The binder covered a broad surface on a Corynebacterium glycosyltransferase family 2 protein, made up of several strands, the helices beside them and the surrounding loops.

Target sequence: MALADADVLRKAVPKSHVVELGGDGTNLAAARNLAARTAIERGAETIIFLDADCVASGDLVTHYVRALAEHPGAVVAGPVTYMKEGELRTVRPDPHPARPNPAPGELVLADDYNLFWSLSFALTAETWRRIEREFGGFDTAYAGYGGEDTDFAWQLREHGFELYWVGGAHAFHQWHPVSSPPWEHLDDILANAATFHAKWGQWPMEGWLRAFEEAGAIALIDGTWQAKTLQQP

Starting binder, a 79-residue minibinder: MELSEEELDEIEKILEKEYKEKVKKGEYNYPGVQVFAVRKKDGFLLVFLPLPKNKGAPINALAFHLNARQAKKDSKIKV

Structure prediction before any mutation:
């Protein structure tokens, strides 16, 4: 159970702290905002985020800290390898090719903020405080699945925060069965896409929206993407 | 109070087996965030888990355990 696992973690690493979030549902924006605030309250100077199903490589922390020493006002993101079924520990890195992956110790300034994936990233506490002052952190209007990380990246761009791809800061995403597109998240994706479009005037998650449309599951009606089952009498 | 490396290895084996079983049931992880928080002379791991409405919901602790062992090693990194 979650509490039993927390007790094991506390014994294994006395410096670890487990904070249980309240509430009935998933709000990763709120979780990330609380995580940053908690880290800062406990004296963090660098904050390195991983999703709950991500495992850090042995060099991840070192590469992030060095990148932020070079660019202290930036957000930095390392490569993520999706582990295959049966793989339980870090493996040879094989990250998604759509994203730049510089050599270990090298940095590339991001051009396309849509490639920001909040699975693994880092920033300084000072940069987080500036983010909070300028746009409040992650926007908690994005509940459930999808969009909160794209919105955060667009806010970074809008407010002039640089984003760098960091070579060598490998993380590994645990395998689990997935659908493509993620049918189980259709309603969340539609709601969050509408929130994003109202805020930015542009559609996020276009690949998923297009796939849902091609399958006949959604249509653009009166300027919003709507499920076709919601259109039936 | 601290567990030996042998005890941590045994826990890791148990968590690996549990993870495989949870994945088969669709219960392999819980939405949440981990943070490596780095200070001047050390670091620590923070784990943020949503509380399910009925506190019995299964979670996968394997990623947390592996990262906790990594955080112990990283507590000596220089900043």

All structures and outcomes described here were computed rather than measured. The binder's first helix lay against the target's Leu88, Arg89 and Trp175, its first strand paired with the target backbone from Glu45 to Leu50, and its second helix ran past the target's Val55 and Val61. This design served as the current lead at the outset.

The first trial, K22E with K78R, appeared to impair predicted binding severely. Neither binder lysine, one in the first helix and one in the tail, had held a steady target contact, yet the variant could not be placed on the target with confidence. The contacts offered no explanation.

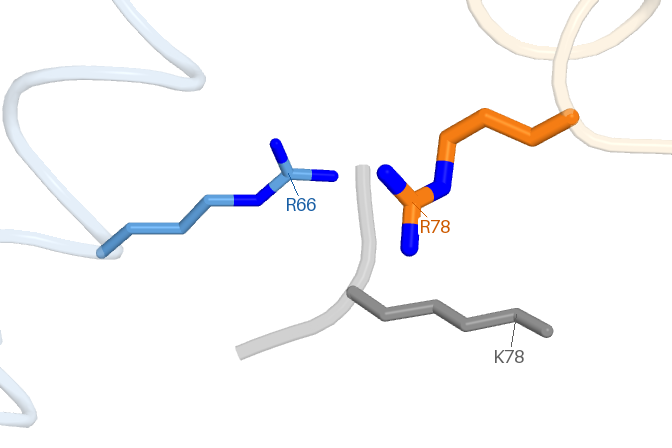
K78R near the target's Arg66, with the variant overlaid on the earlier pose; in close-ups the old side chain is gray, the new one orange and target residues blue. Here and below, any dashes link polar atoms that lie close in one sampled model; the text goes by what most predictions agree on, which may be fewer bonds.

With R39D and G56W included, the binder was predicted to track the current lead closely. On the first strand, Asp39 gave up the arginine's hydrogen bond to the backbone of the target's Arg42. In a loop, Trp56 reached the target's Asp5, Ala6, Leu9 and Val18, which glycine had not. A loss and a gain may have canceled.

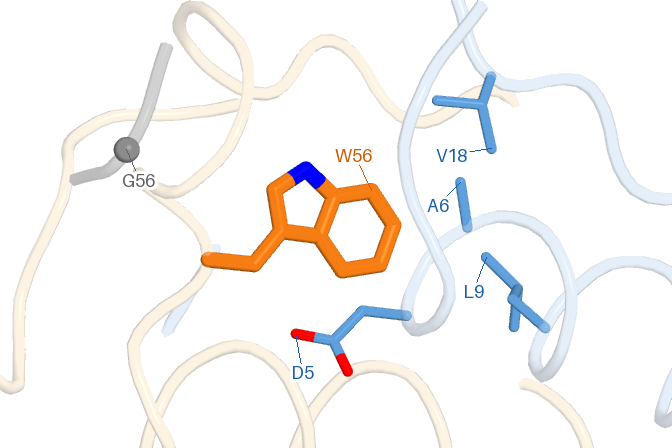
G56W beside the target's Asp5, Ala6, Leu9 and Val18.

The variant carrying K20L and F48P showed parity in predicted affinity. Leu20 rested on the target's Leu88 as the lysine had, suggesting that a hydrocarbon surface sufficed there. Position 48, in the binder's second strand, only grazed the target's Val19 as either phenylalanine or proline.

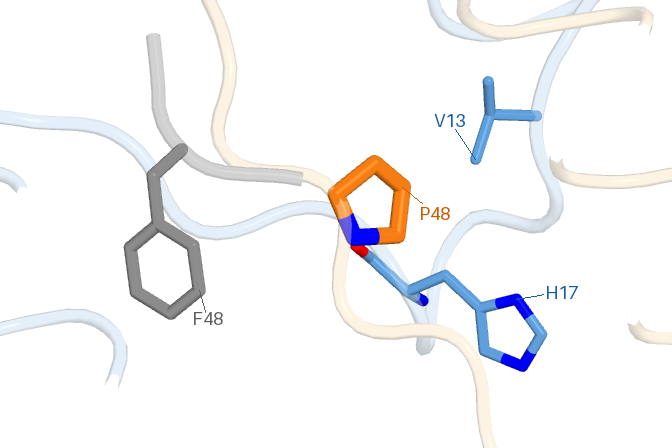
F48P near the target's Val13 and His17.

Next, L8F with Y28E appeared to weaken predicted binding. The binder's helical Leu8 had sat against the target's Ala12, and its loop residue Tyr28 against His176 and Pro177. Neither replacement kept a steady contact, and the binder took a different pose. Phenylalanine may have been too bulky, or glutamate a poor substitute for a flat ring.

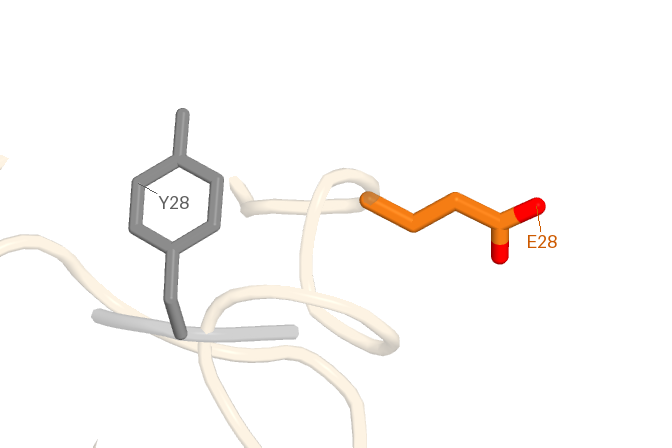
Y28E, with no target residue close enough to be drawn.

As long as L3T and F36H were present, the binder was expected to underperform the current lead by far. Thr3, near the binder's N terminus, lost the leucine's contact with the target's Lys11. On the first strand, Phe36 had nestled among the target's Ile48, Leu50, Ala56 and Val61, whereas His36 reached only Leu50 in a changed pose. A polar ring plausibly suited this hydrophobic patch poorly, although the swaps were not separated.

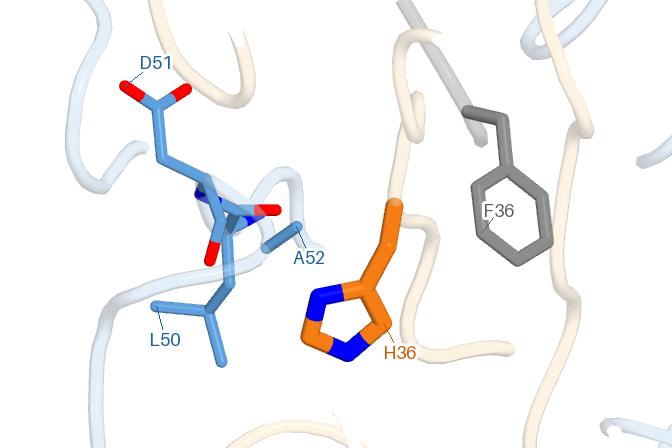
F36H beside the target's Leu50, Asp51 and Ala52.

Combining G43D and L46I brought a loss of predicted affinity. Binder loop position 43 had no steady contact before or after. On the second strand, Ile46 formed a backbone hydrogen bond with the target's His17, which leucine had only brushed, while the binder's Val33 left the target's Phe49. These small changes did not clearly account for the decline.

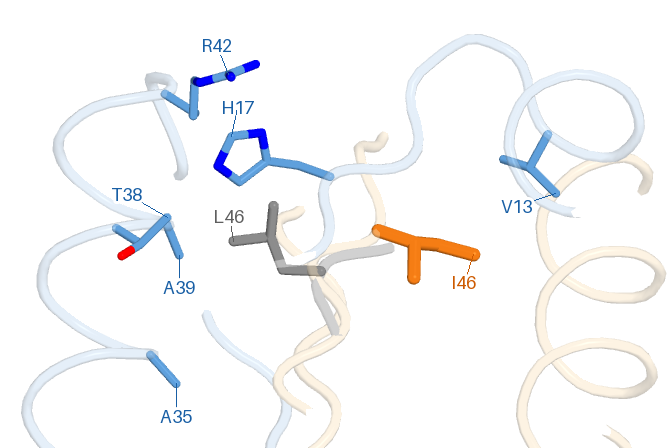
L46I near the target's Val13, His17, Ala35, Thr38, Ala39 and Arg42.

The pair F48H and A57Y appeared to have little effect on predicted binding. The binder's His48 paired through its backbone with the target's His17 and Val19, but its Leu51 lost touch with the target's Leu21. Loop position 57 had no steady partner as alanine or tyrosine. Extra backbone pairing evidently did not guarantee an improvement.

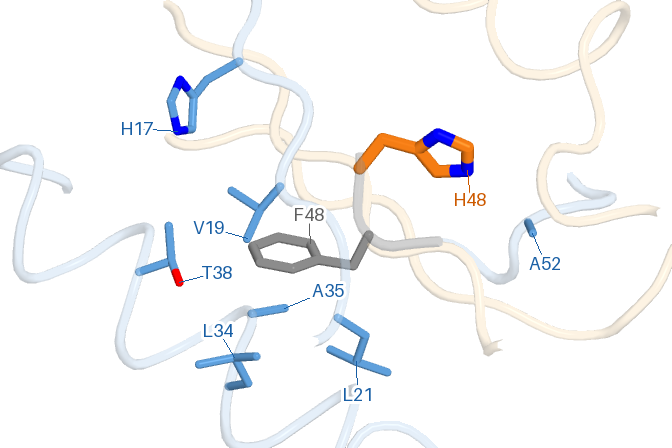
F48H near the target's His17, Val19, Leu21, Leu34, Ala35, Thr38 and Ala52.

With Q34K and L62V, the binder was predicted to fall far behind the current lead, and no reliable pose emerged. Its Gln34, on the first strand, had hydrogen-bonded to the backbone of the target's Leu50, Asp51, Ala52 and Cys54, while its helical Leu62 had only skimmed the target. A charged lysine may have been hard to accommodate so close to the target backbone.

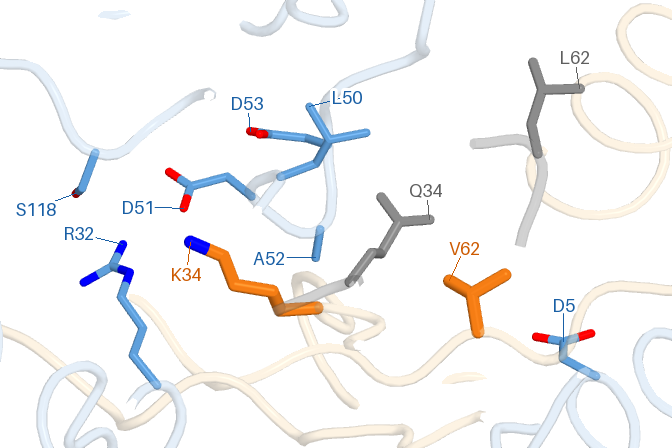
Q34K and L62V overlaid on the earlier pose, with the target's Asp5, Arg32, Leu50, Asp51, Ala52, Asp53 and Ser118.

The variant with E12Y and N67F gave roughly equal predicted affinity. In the first helix, Tyr12 forfeited the glutamate's salt bridge to the target's Arg89. In the second, Phe67 traded hydrogen bonds to the backbone of the target's Cys54 and Ala56 for packing on Val13. The pose shifted, and new nonpolar contacts may have compensated for the polar ones.

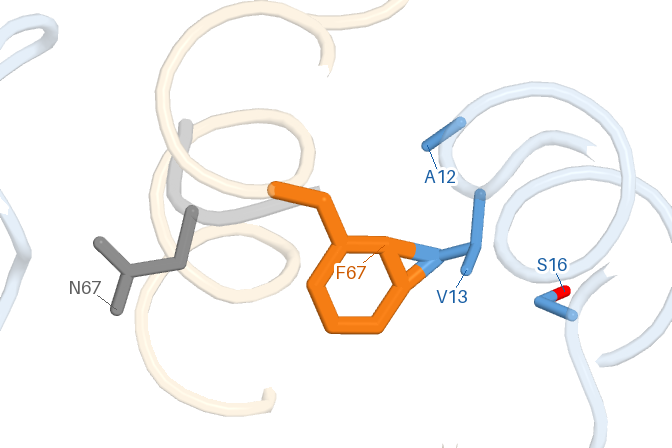
N67F near the target's Ala12, Val13 and Ser16.

The swaps G32V and L49R appeared to impair predicted binding greatly. Val32, just before the binder's first strand, kept the backbone hydrogen bond to the target's Ala52 and added packing there. On the second strand, Arg49 reached the target's Leu21, Gly25 and Ala31, where leucine had made only glancing contact. The binder's Gln34 lost its bonds to the target's Ala52 and Cys54. Crowding at the former glycine, or a charge in largely nonpolar surroundings, could have been responsible.

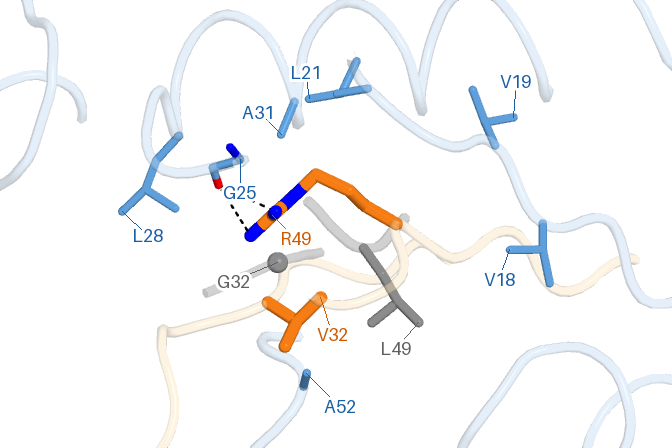
L49R and G32V with the target's Val18, Val19, Leu21, Gly25, Leu28, Ala31 and Ala52.

Once M1Y and R69S were included, the binder was expected to trail the current lead by a wide margin, with no dependable placement on the target. Its terminal Met1 had only grazed the target's Lys11, and its helical Arg69 the target's Val13. Such faint contacts did not explain the result.

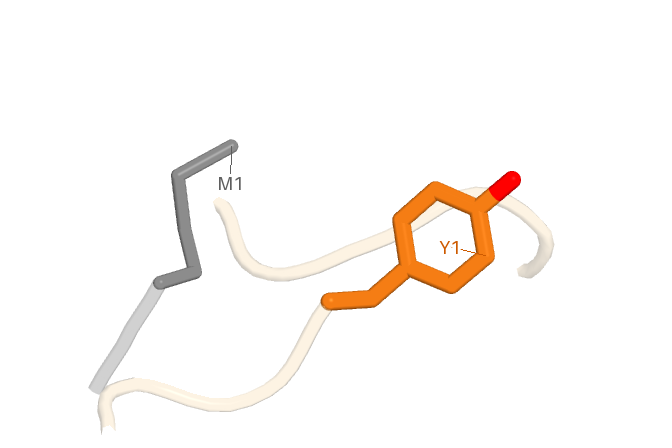
M1Y overlaid on the earlier pose, with no target residue close enough to be drawn.

The trial of E12Q with H65S produced a large loss of predicted affinity and left the pose uncertain. Neutral Gln12 could not form the salt bridge to the target's Arg89, but the Tyr12 variant had also lacked it and held level. Suspicion therefore extended to the binder's His65, which had only brushed the target's Leu9 but might have supported the fold from the second helix.

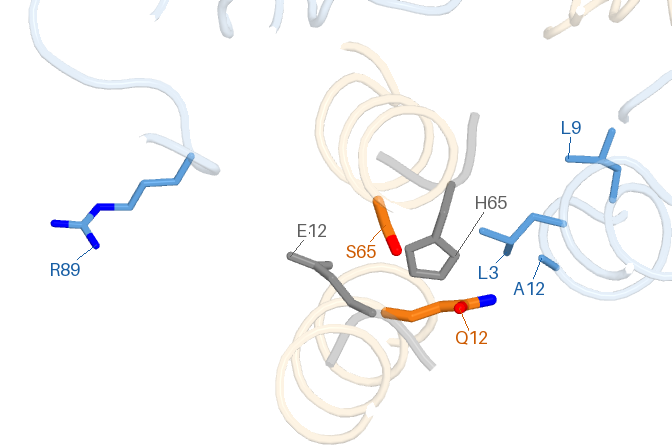
E12Q and H65S with the target's Leu3, Leu9, Ala12 and Arg89.

Together, A61G and I77Q appeared to reduce predicted binding sharply, again without a trustworthy pose. Neither the binder's Ala61 nor its tail residue Ile77 had held a steady target contact. Glycine tends to destabilize helices, so the second helix may have suffered, but the contacts gave no answer.

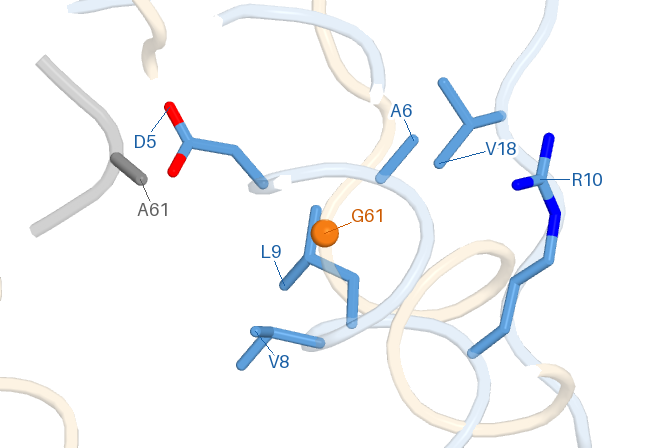
A61G overlaid on the earlier pose, with the target's Asp5, Ala6, Val8, Leu9, Arg10 and Val18.

With Q34F and P50F, the binder was predicted to outbind the current lead. Phe34 kept the backbone bond to the target's Leu50 and lay against Leu50 and Ala52, replacing the glutamine's other hydrogen bonds with packing. On the second strand, where proline had held no steady contact, Phe50 packed on the target's Val18 and paired with the backbone of Val19 and Leu21. Unlike proline, phenylalanine has a backbone NH to donate, which probably helped the pairing. Neither swap could be credited alone, and the variant became the current lead.

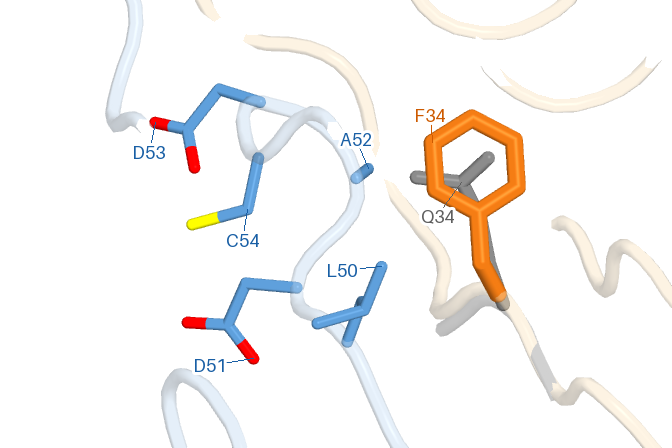
Q34F beside the target's Leu50, Asp51, Ala52, Asp53 and Cys54.

On this background, V38I with N60E gave a steep loss of predicted affinity and no credible pose. The binder's Val38 had paired with the backbone of the target's Glu45 and Thr46 and packed on Thr46, while its loop residue Asn60 had hydrogen-bonded to the target's Gln174 and Ala52. Isoleucine may have crowded the strand, and glutamate lacks the amide that lets asparagine donate a hydrogen bond.

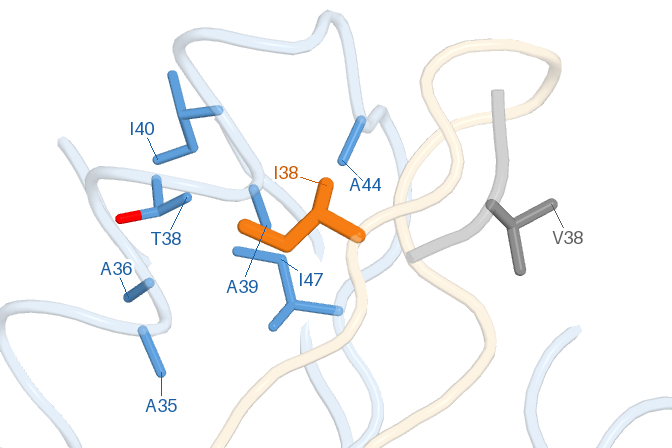
V38I overlaid on the earlier pose, with the target's Ala35, Ala36, Thr38, Ala39, Ile40, Ala44 and Ile47.

The swaps F48E and N54Q appeared to improve predicted binding greatly. In the current lead, Phe48 had paired with the backbone of the target's His17 and Val19. Glu48 instead packed on the target's Lys15 and His17, hydrogen-bonded to His17 and formed a salt bridge with Arg42. In the binder's following loop, Gln54 bonded to the backbone of the target's Gly25, where asparagine had lacked a steady partner. An acid plausibly suited this basic patch in a way that proline and histidine had not, though Gln54 may have shared the credit. This variant became the current lead.

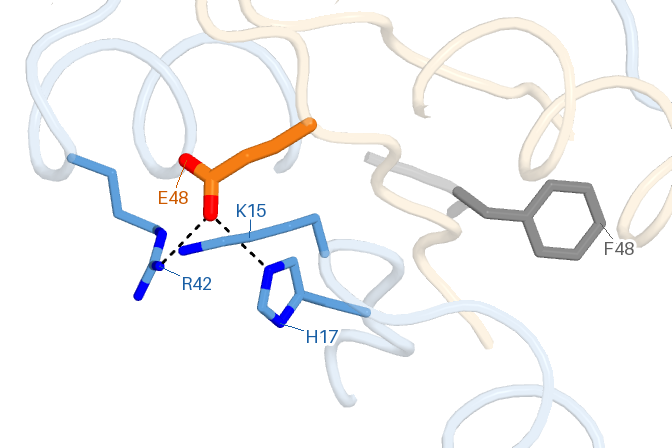
F48E beside the target's Lys15, His17 and Arg42.

When F34L and L66A were added, the binder was expected to underperform the current lead badly. Leu34 kept the backbone bond to the target's Leu50 but packed there rather than on Ala52, and helical Ala66 still touched the target's Val55. Elsewhere, the binder's Leu49 lost its hold on the target's Lys15 and Ser16. The smaller side chains may have filled the interface less well.

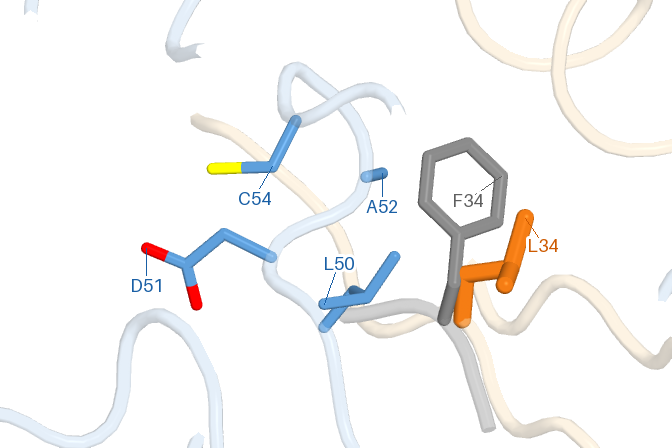
F34L beside the target's Leu50, Asp51, Ala52 and Cys54.

The variant with A37S and K55H showed parity in predicted affinity. On the first strand, Ser37 only brushed the target's Ala39, against which alanine had packed. Binder loop position 55 grazed the target's Glu20 as either lysine or histidine. Both modest changes seemed tolerated, and neither was kept.

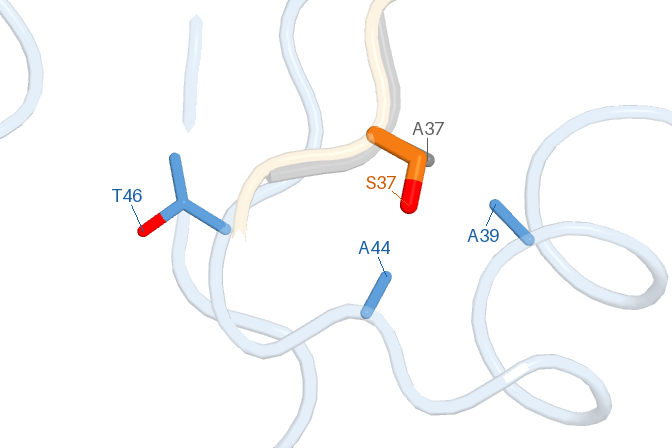
A37S near the target's Ala39, Ala44 and Thr46.

The best design overall carried Q34F, F48E, P50F and N54Q. It had a confidently modeled interface and was predicted to bind far better than the starting design.

Final sequence: MELSEEELDEIEKILEKEYKEKVKKGEYNYPGVFVFAVRKKDGFLLVELFLPKQKGAPINALAFHLNARQAKKDSKIKV

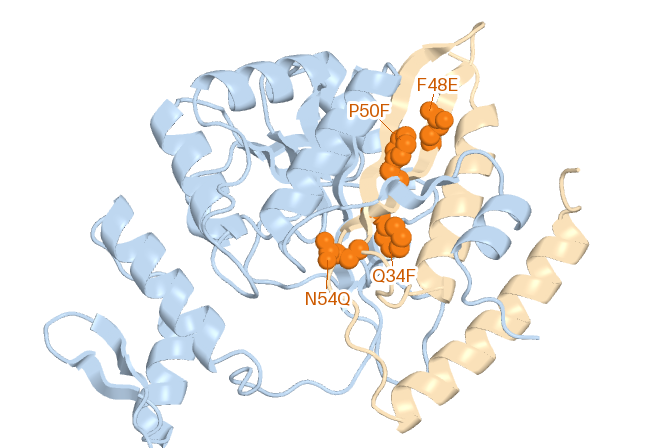
The whole final complex, with the target pale blue, the binder pale orange and side chains that differ from the start as orange spheres.

The predictions favored a binder that paired both strands with the target backbone. The first ran along the target's Glu45 to Leu50, with aromatic binder residues at 34 and 36, Val38, and Gly32 just ahead of it. The second followed the target's Lys15 to Leu21 in a register that had shifted by the final design, with binder Leu49, Leu51 and Lys53 making the backbone bonds and Phe50 packing against the target's His17, Val19, Thr38, Ala39 and Arg42. An acid at binder position 48, facing the target's Lys15, His17 and Arg42, was favored together with glutamine at 54. Around this core, the best model retained the binder's Tyr19 and Tyr28 against the target's Gln174 to Pro177 loop, Asn60 bonded to the target's Gln174, and Leu66 on the target's Val55.

The predictions disfavored variants with lysine or leucine at binder position 34, histidine at 36, glutamate at 28 or 60, arginine at 49, or added bulk at 32 or 38. Each of these came with a second swap, so the blame remained uncertain. Several of the largest predicted losses involved residues with little or no target contact, so the models also favored caution with positions that might hold the binder's own fold together.